A helical minibinder against a DUF3800 domain-containing protein

The site on this DUF3800 domain-containing protein from Streptosporangiaceae posed a problem of mixed chemistry. Its helices and loops placed small and aliphatic side chains among both acidic and basic ones, so a partner had to cover nonpolar surface while accommodating charges of either sign. The structures and binding effects described here may be plausible, but all were predicted and none was measured.

Target sequence: MHPPASPLAGFIDESVHTDVCLYVVGLVLADPGVTEEVRKLLCAVIPTARPPHWSKEDKQTRAALIREVAALPISARVYGCRYERPKRKEAARSRALTWLVQELPRSVRCLVLAEREASQDRHDRRVLGGLAGRAPAFTYSHAPIAKEPLLWAADVIVSSTAKALARREDPRTQGLGRILTHVGCEPR

Starting binder sequence: MRRRMSPRERRRRRRRRRRFARRRARAIEQLAAAVEESRGNPHKQRRLEELLRNTQANLPILLAE

Predicted complex (target, then binder):
């Protein structure tokens, strides 16, 4: 008998571009053997007092964050869904999250989502609870962004990829090609 | 119009860049130590060596300006 495989944790963040009605969710997978070293490195290169919000950083900082994240032993999957009218935005989010979970590798047993508003977090728990089932295939929780450095990596990846998708550019050529193992986006 | 940076602002920027560079250098040292401590676990050691190598390759670019 050999030891069971270590379970993977996935770290989820989102980005929305209302001008093109695009809702993007993304999943970062970190190798459990080196996750703590990854966290320490992220804390060293990103200020701990204010987690990054990639979209609000200047051009040089955005590029530097991409380079630091691209060096990590992580992979990422990104899913974009579109909506026709503003009132369908939450449905597009739910579809993107559902798509992500349907393609979740079997070894991923824990999902950590960036904490947001209580009503949205409750909605996430409802959606994910349905997808996980009664003898759940995975667990899920929300964490404050400031307390989980892997959510900072998720912010960089999801925000930069969503910007590329919103601009009809190939996100794999934006410096994250090595770690973006899946990019799916509904057509307009 | 853009404002010219004062000598005081330039000194602040230099100090910030030096602090960032020192923090990154310490993280690289800690990672190198983790590589040594992982002897006996070749799978983990290879992954840490790759991380160390990649992080070091980024260092000169990070301070370009």
């Amino acid at each position: 008998m050999h030891p069971p495989a270590s379970p993977l944790a996935g770290f989820i963040d989102e980005s929305v571009h209302t001008d093109v009605c695009l809702y993007v969710v993304g999943l970062v997978l970190a190798d459990p053997g080196v996750t703590e070293e990854v966290r320490k490195l992220l804390c060293a290169v990103i200020p701990t007092a204010r987690p990054p919000h990639w979209s609000k950083e200047d051009k040089q900082t955005r590029a530097a964050l991409i380079r630091e994240v691209a060096a990590l032993p992580i992979s990422a999957r990104v899913y974009g869904c579109r909506y026709e009218r503003p009132k369908r935005k939450e449905a597009a989010r739910s579809r993107a999250l559902t798509w992500l979970v349907q393609e979740l590798p079997r070894s991923v047993r824990c999902l950590v989502l960036a904490e947001r508003e209580a009503s949205q977090d409750r909605h996430d728990r409802r959606v994910l609870g349905g997808l996980a089932g009664r003898a759940p295939a995975f667990t899920y929780s929300h964490a404050p962004i400031a307390k989980e450095p892997l959510l900072w990596a998720a912010d960089v990846i999801v925000s930069s990829t969503a910007k590329a998708l919103a601009r009809r550019e190939d996100p794999r050529t934006q410096g994250l090609g090595r770690i973006l193992t899946h990019v799916g986006c509904e057509p307009r | 119009m853009r404002r010219r940076m004062s000598p005081r602002e330039r000194r602040r920027r230099r100090r910030r860049r030096r602090r960032f560079a020192r923090r990154r250098a310490r993280a690289i040292e800690q990672l190198a130590a983790a590589v040594e401590e992982s002897r006996g676990n070749p799978h983990k050691q290879r992954r840490l060596e790759e991380l160390l190598r990649n992080t070091q390759a980024n260092l000169p670019i990070l301070l370009a300006e």

The 65-residue binder presented two helices. The first, rich in arginine, lay against target A44, V45 and E68. The second ran from target D31 and E37 past P73 to R67. Each mutant was made from and compared with the reference, the best design up to that point, and substitutions always refer to the binder.

1. R13F/R17N/R24L made the modelled interaction much stronger and became the reference. Neither R13 nor R17 had held a steady contact; F13 now rested on target Q60, while N17 remained free. L24 gave up arginine's contact with target V45 and salt bridge to E68, but packed against E68. Binder R16 also paired with target D58, and F20 reached target A64 and L65. Replacing three arginines may have let the first helix settle better, though no single substitution could be credited.

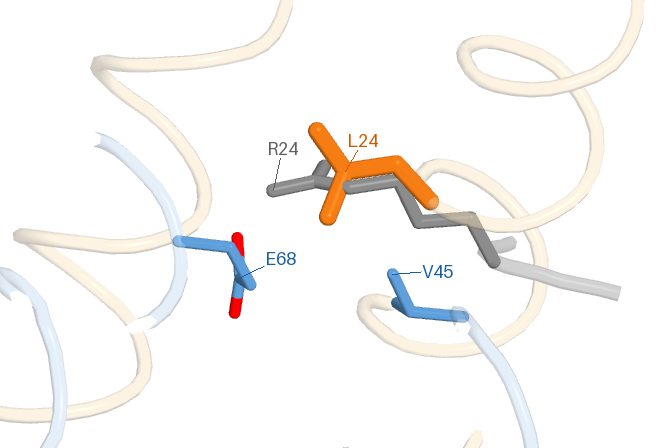
R24L beside target V45 and E68, with the old side chain gray, the new one orange and target residues blue. The close-ups each come from a single predicted structure, whose polar contacts are dashed; the text follows the consensus of the predictions, so the two can differ.

2. With R23E/L24A/I61L, computed binding fell sharply. No reliable pose emerged, so the new contacts were unknown. R23 had hydrogen-bonded to the backbone of target A44 and lain against V45 and P47, while L24 and I61 had covered target E68 and R67. Glutamate cannot donate that bond and alanine offers little surface, either of which could have contributed.

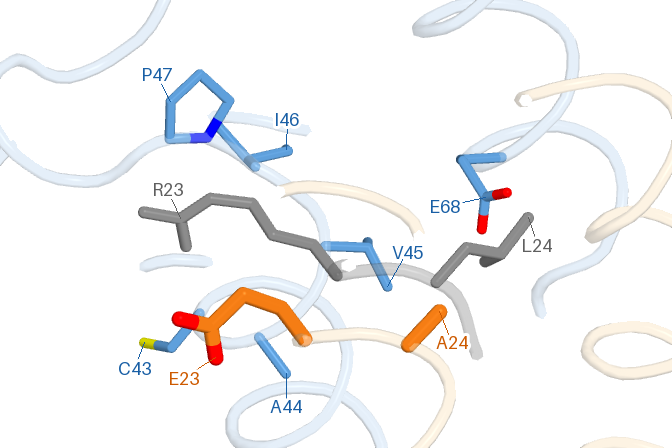
R23E and L24A with target A44, V45, P47 and E68.

3. R16K/N54L strengthened the modelled interaction and was carried forward. K16 preserved the salt bridge to target D58. On the second helix, L54 kept asparagine's contact with target A71 and added R178, while neighboring binder T55 gained a hydrogen bond to target E68. Leucine plausibly suited the alanine methyl group and arginine's aliphatic stem, but its effect was not isolated.

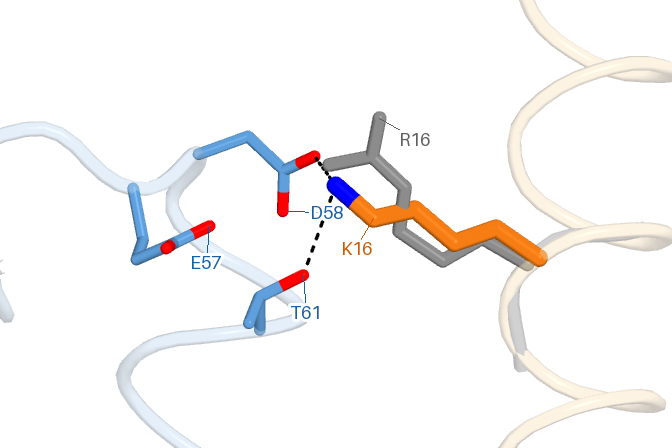
R16K near target E57, D58 and T61.

4. H43R left computed binding about level, and the reference stood. Histidine had only grazed target D31, whereas arginine formed a salt bridge with it. Meanwhile binder T55 lost its hold on target E68. That loss may have offset the gain, or an exposed ion pair may have been worth little in competition with water.

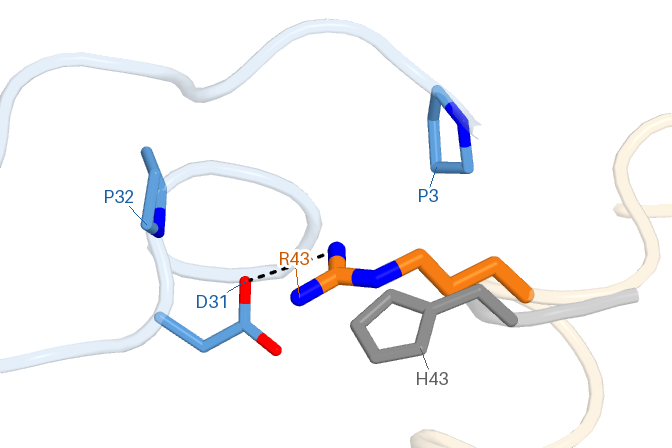
H43R near target D31 and P32.

5. K44E greatly weakened the modelled interaction, leaving no dependable pose. Lysine, near the start of the second helix, had formed a salt bridge with target E37. Reversing its charge presumably turned attraction into repulsion, and as a lone substitution it tied the loss to this position.

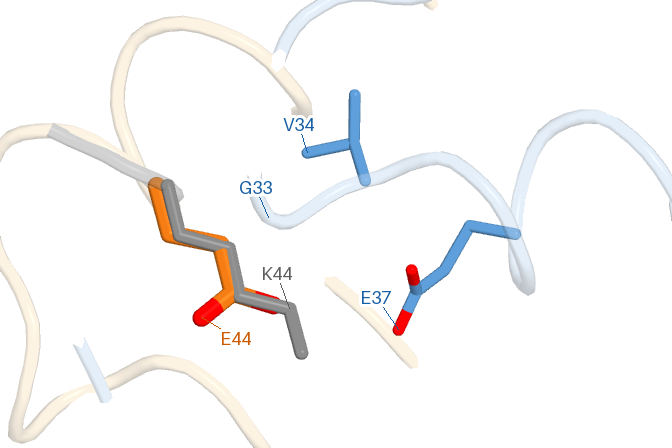
K44E laid onto the earlier design's pose, with target G33, V34 and E37.

6. For R23F/R47N, computed binding went far down, and the binder could not be placed with confidence. R23 had donated a hydrogen bond to the backbone of target V45, and R47 had paired with target D31. A phenyl ring cannot make the first interaction, and neutral asparagine cannot form the ion pair. Their shares of the loss were unresolved.

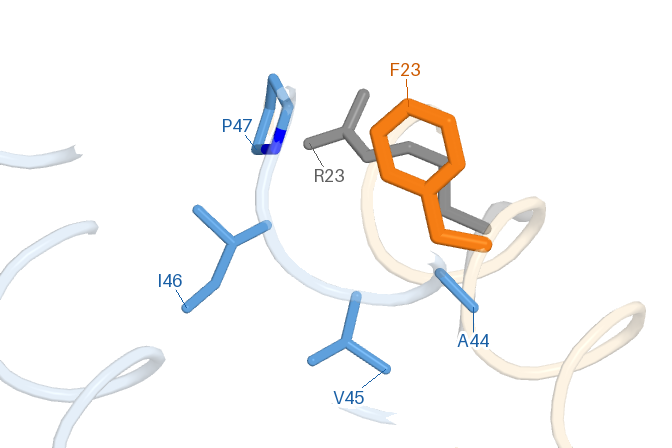
R23F beside target A44, V45, I46 and P47.

7. N17A/R47N/E65D also gave a much weaker modelled interaction. N47 still reached target D31, but through a hydrogen bond in place of packing and a salt bridge. At the binder's tip, the shorter D65 lost glutamate's salt bridge to target R67, and A17 lost a faint contact with target Q60. Giving up two ion pairs together was a plausible cause.

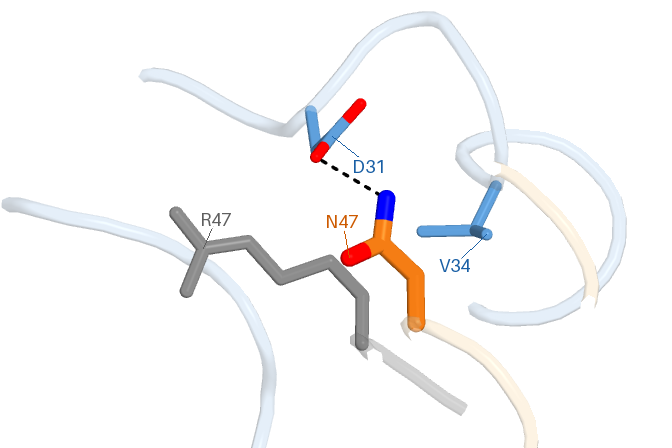
R47N with target D31 and V34.

8. F13H/L54D/N58E lowered computed binding steeply and yielded no trustworthy pose. F13 had lain against target D58, and L54 against target A71 and R178. N58 had hydrogen-bonded to target E68 and the backbone of R67. The mutant removed nonpolar surface and probably brought acids close to target E68, a cost that the nearby arginines apparently did not repay.

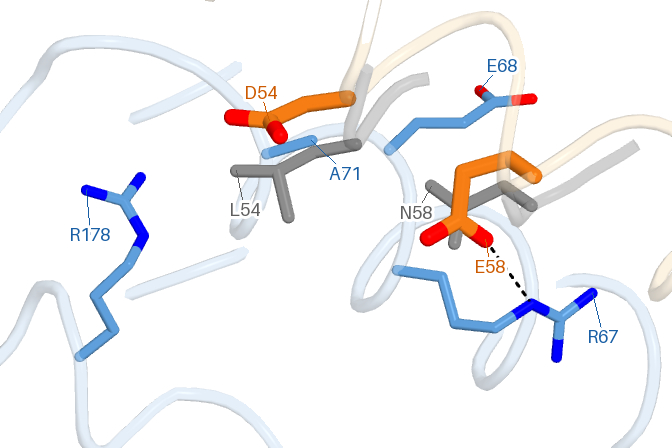
N58E and L54D with target R67, E68, A71 and R178.

9. The mutant L24A/L54M/I61V had a far weaker modelled interaction. A24 merely brushed target V45 and E68, M54 retained target A71 but lost R178, and V61 still met target R67. Binder R23 also lost its backbone hydrogen bond. Although every side chain stayed nonpolar, their combined size and shape seemed to fit less well.

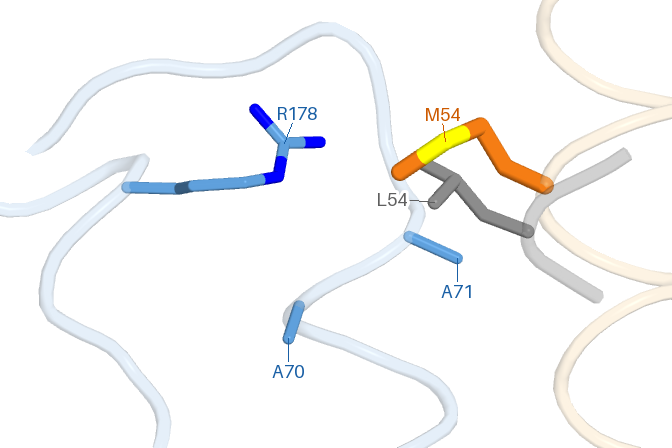
L54M near target A70, A71 and R178.

10. N41D/L54R made no appreciable difference to computed binding and was not kept. Binder position 41, in the loop between the helices, had no steady contact in either form. R54 covered target A71 and R178 as leucine had, and added a hydrogen bond to the A71 backbone. That bond may have been offset by the like charge of R178 and by binder T55 releasing target E68.

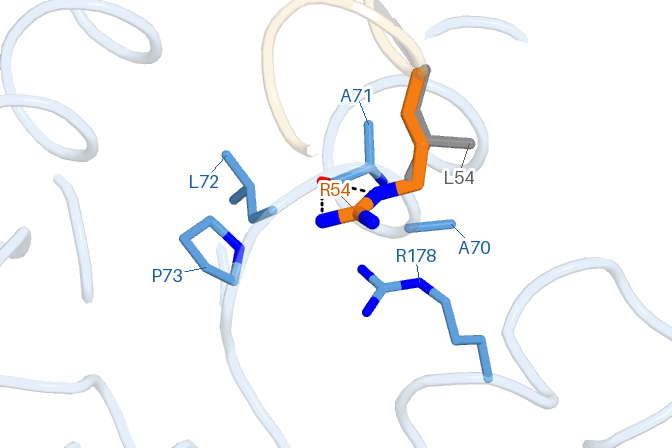
R54 from the L54R substitution with target A71, P73 and R178.

11. N58R caused a large drop in computed binding, with no credible pose. The compact asparagine had packed against target R67 and hydrogen-bonded to both its backbone and E68. Arginine might have paired with target E68, but was probably too long for this spot and brought its charge close to R67.

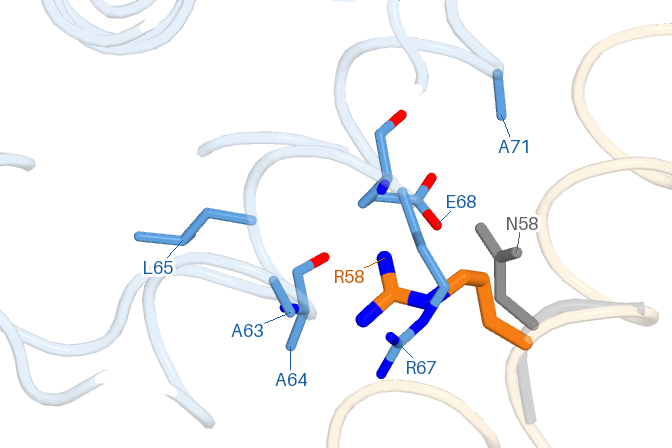
N58R laid onto the earlier design's pose, with target A64, R67, E68 and A71.

12. Under A27I/K44S the modelled interaction became much weaker, and its geometry was uncertain. A27 had lightly touched target L41, A44 and V45, where a branched side chain may have lacked room. Serine removed the salt bridge to target E37, so the result agreed with K44E without proving the same cause.

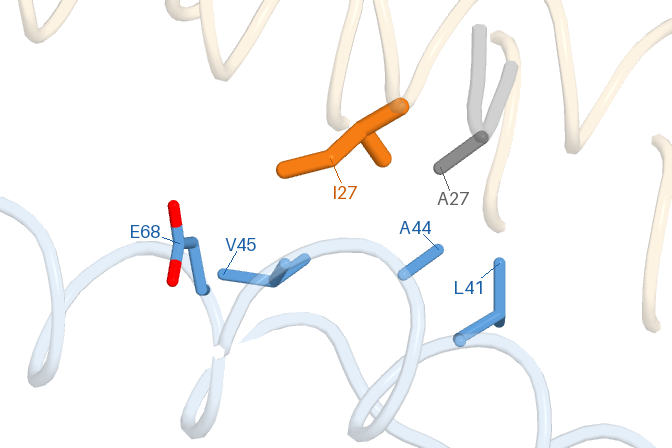
A27I facing target L41, A44, V45 and E68.

13. L51A raised computed binding and became the reference. Leucine, midway along the second helix, had touched target L41, A71, L72 and P73; alanine kept only P73. On the first helix, F13, K16 and N17 gained contacts with target Q60, including hydrogen bonds from the F13 backbone and N17, while F20 and R23 loosened their hold on target V45. The smaller side chain apparently let the whole binder reseat.

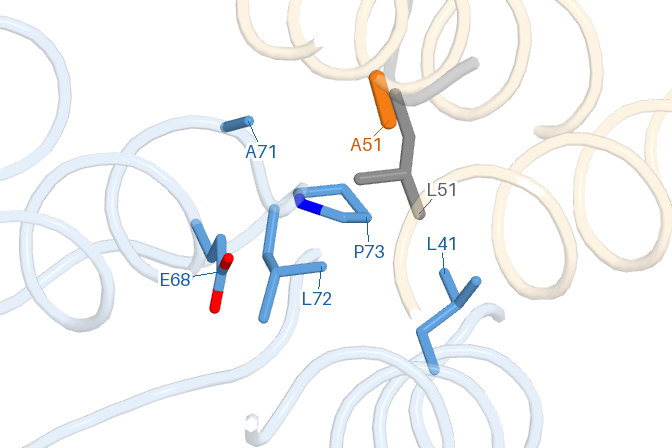
L51A with target L41, A71, L72 and P73.

14. N17L/F20W weakened the modelled interaction. W20 reached further than phenylalanine, adding target L65 and hydrogen bonds to E68 and the V45 backbone. However, it left target Q60, which also lost its hydrogen bonds to binder positions 13 and 17 and its packing with K16. The indole's new contacts seemed not to compensate for that cluster.

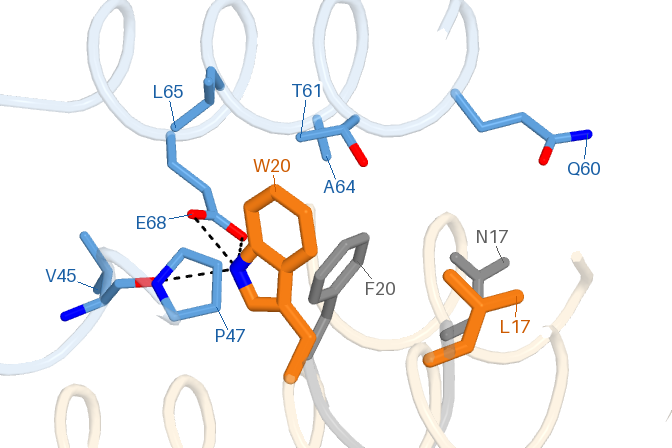
F20W and N17L with target V45, Q60, T61, A64, L65 and E68.

15. Computed binding held roughly steady with L62F, which was not adopted. Near the end of the second helix, leucine had skimmed target R67, whereas phenylalanine rested on target A64. This added contact at the edge of the site brought no evident benefit.

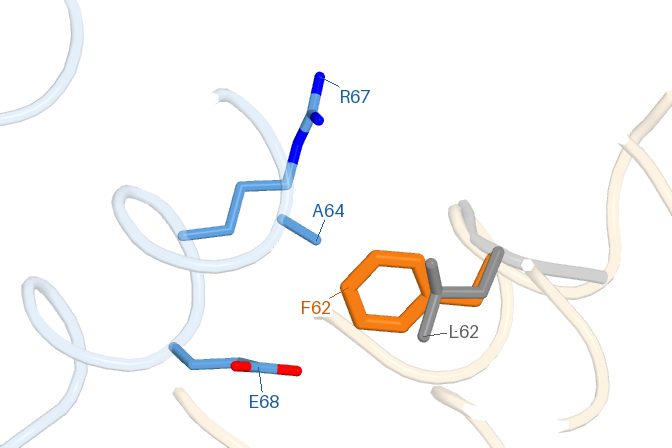
L62F near target A64, R67 and E68.

16. F13S/L31F/R47A sent computed binding down. S13 hydrogen-bonded to target Q60 but lacked the ring's packing, and binder K16 and F20 also left Q60. A47 gave up the salt bridge to target D31, and binder R2 approached the like-charged target K59. F31 added target E37 to its contact with L41, apparently too little to balance these changes.

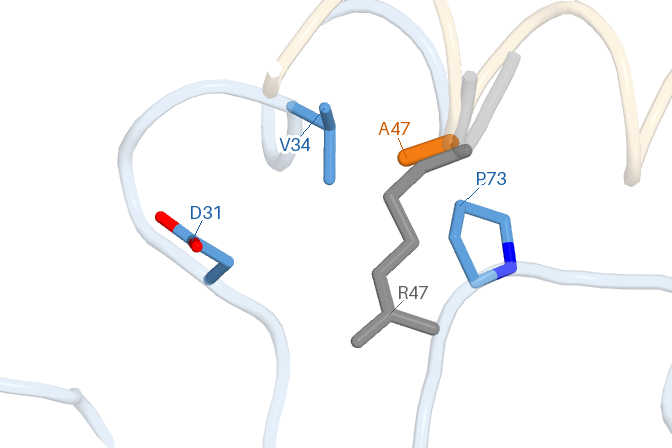
R47A with target D31, V34 and P73.

17. Q30W/E50D/T55V produced a far weaker modelled interaction. W30 packed against target K40, which glutamine had only grazed. D50 lost a marginal contact with target R178, and V55, like threonine, scarcely reached target A71. Binder F20 slipped off target Q60, but these modest changes did not explain so large a loss.

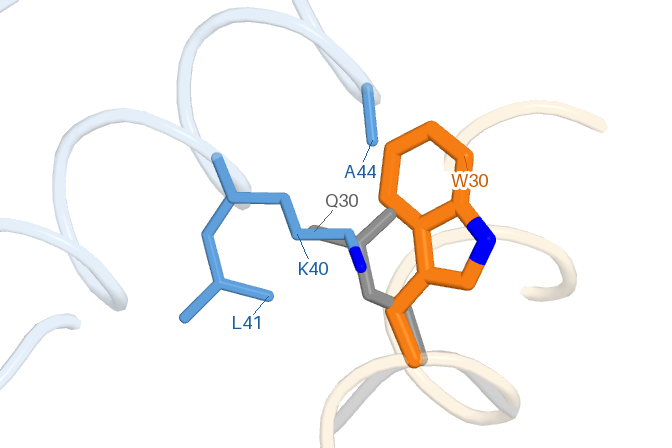
Q30W beside target K40, L41 and A44.

18. H43K left the modelled interaction essentially unchanged and was not kept. Neither side chain held a steady target contact. Binder R47 exchanged its salt bridge to target D31 for packing on P32, suggesting that this particular ion pair was replaceable.

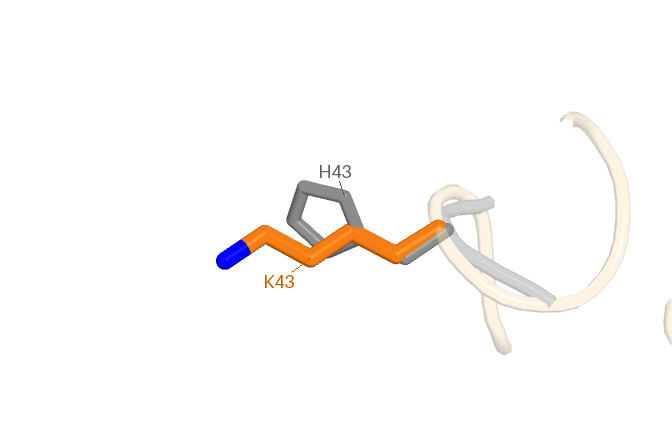
H43K, with no target residue near enough to be drawn.

The best design was mutant 13, which carried R13F/R16K/R17N/R24L/L51A/N54L. Its computed binding was far above that of the starting binder, and its interface was predicted with confidence.

Final binder sequence: MRRRMSPRERRRFRRKNRRFARRLARAIEQLAAAVEESRGNPHKQRRLEEALRLTQANLPILLAE

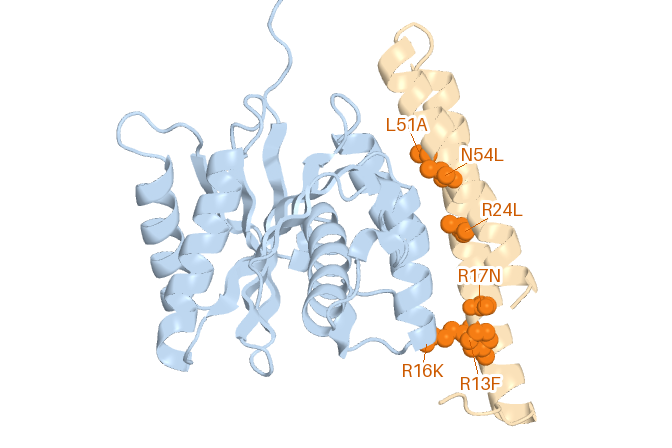
The final complex, with the target pale blue, the binder pale orange and side chains that differ from the start as orange spheres.

The predictions favored a binder anchored at both ends of the site. At one end, aromatic F13 and F20 and polar N17 gathered around target Q60, with cationic K16 facing target D58. At the other, K44 supplied a positive charge for target E37, beside aliphatic L48 and L31 on target V34 and L41. Between them, the predictions preferred a small side chain at binder position 51, over target P73, and the compact amide of N58 against target R67. Binder position 54 accepted leucine or arginine, both of which spanned target A71 and R178.

Binder R23, L24, R47 and I61 appeared worth keeping, although they were replaced only in combinations. The clearest changes to avoid were an acid at position 44 and arginine at 58, with weaker evidence against disturbing the contacts around target Q60. Extra charge at binder position 43 or an aromatic ring at 62 brought no predicted gain.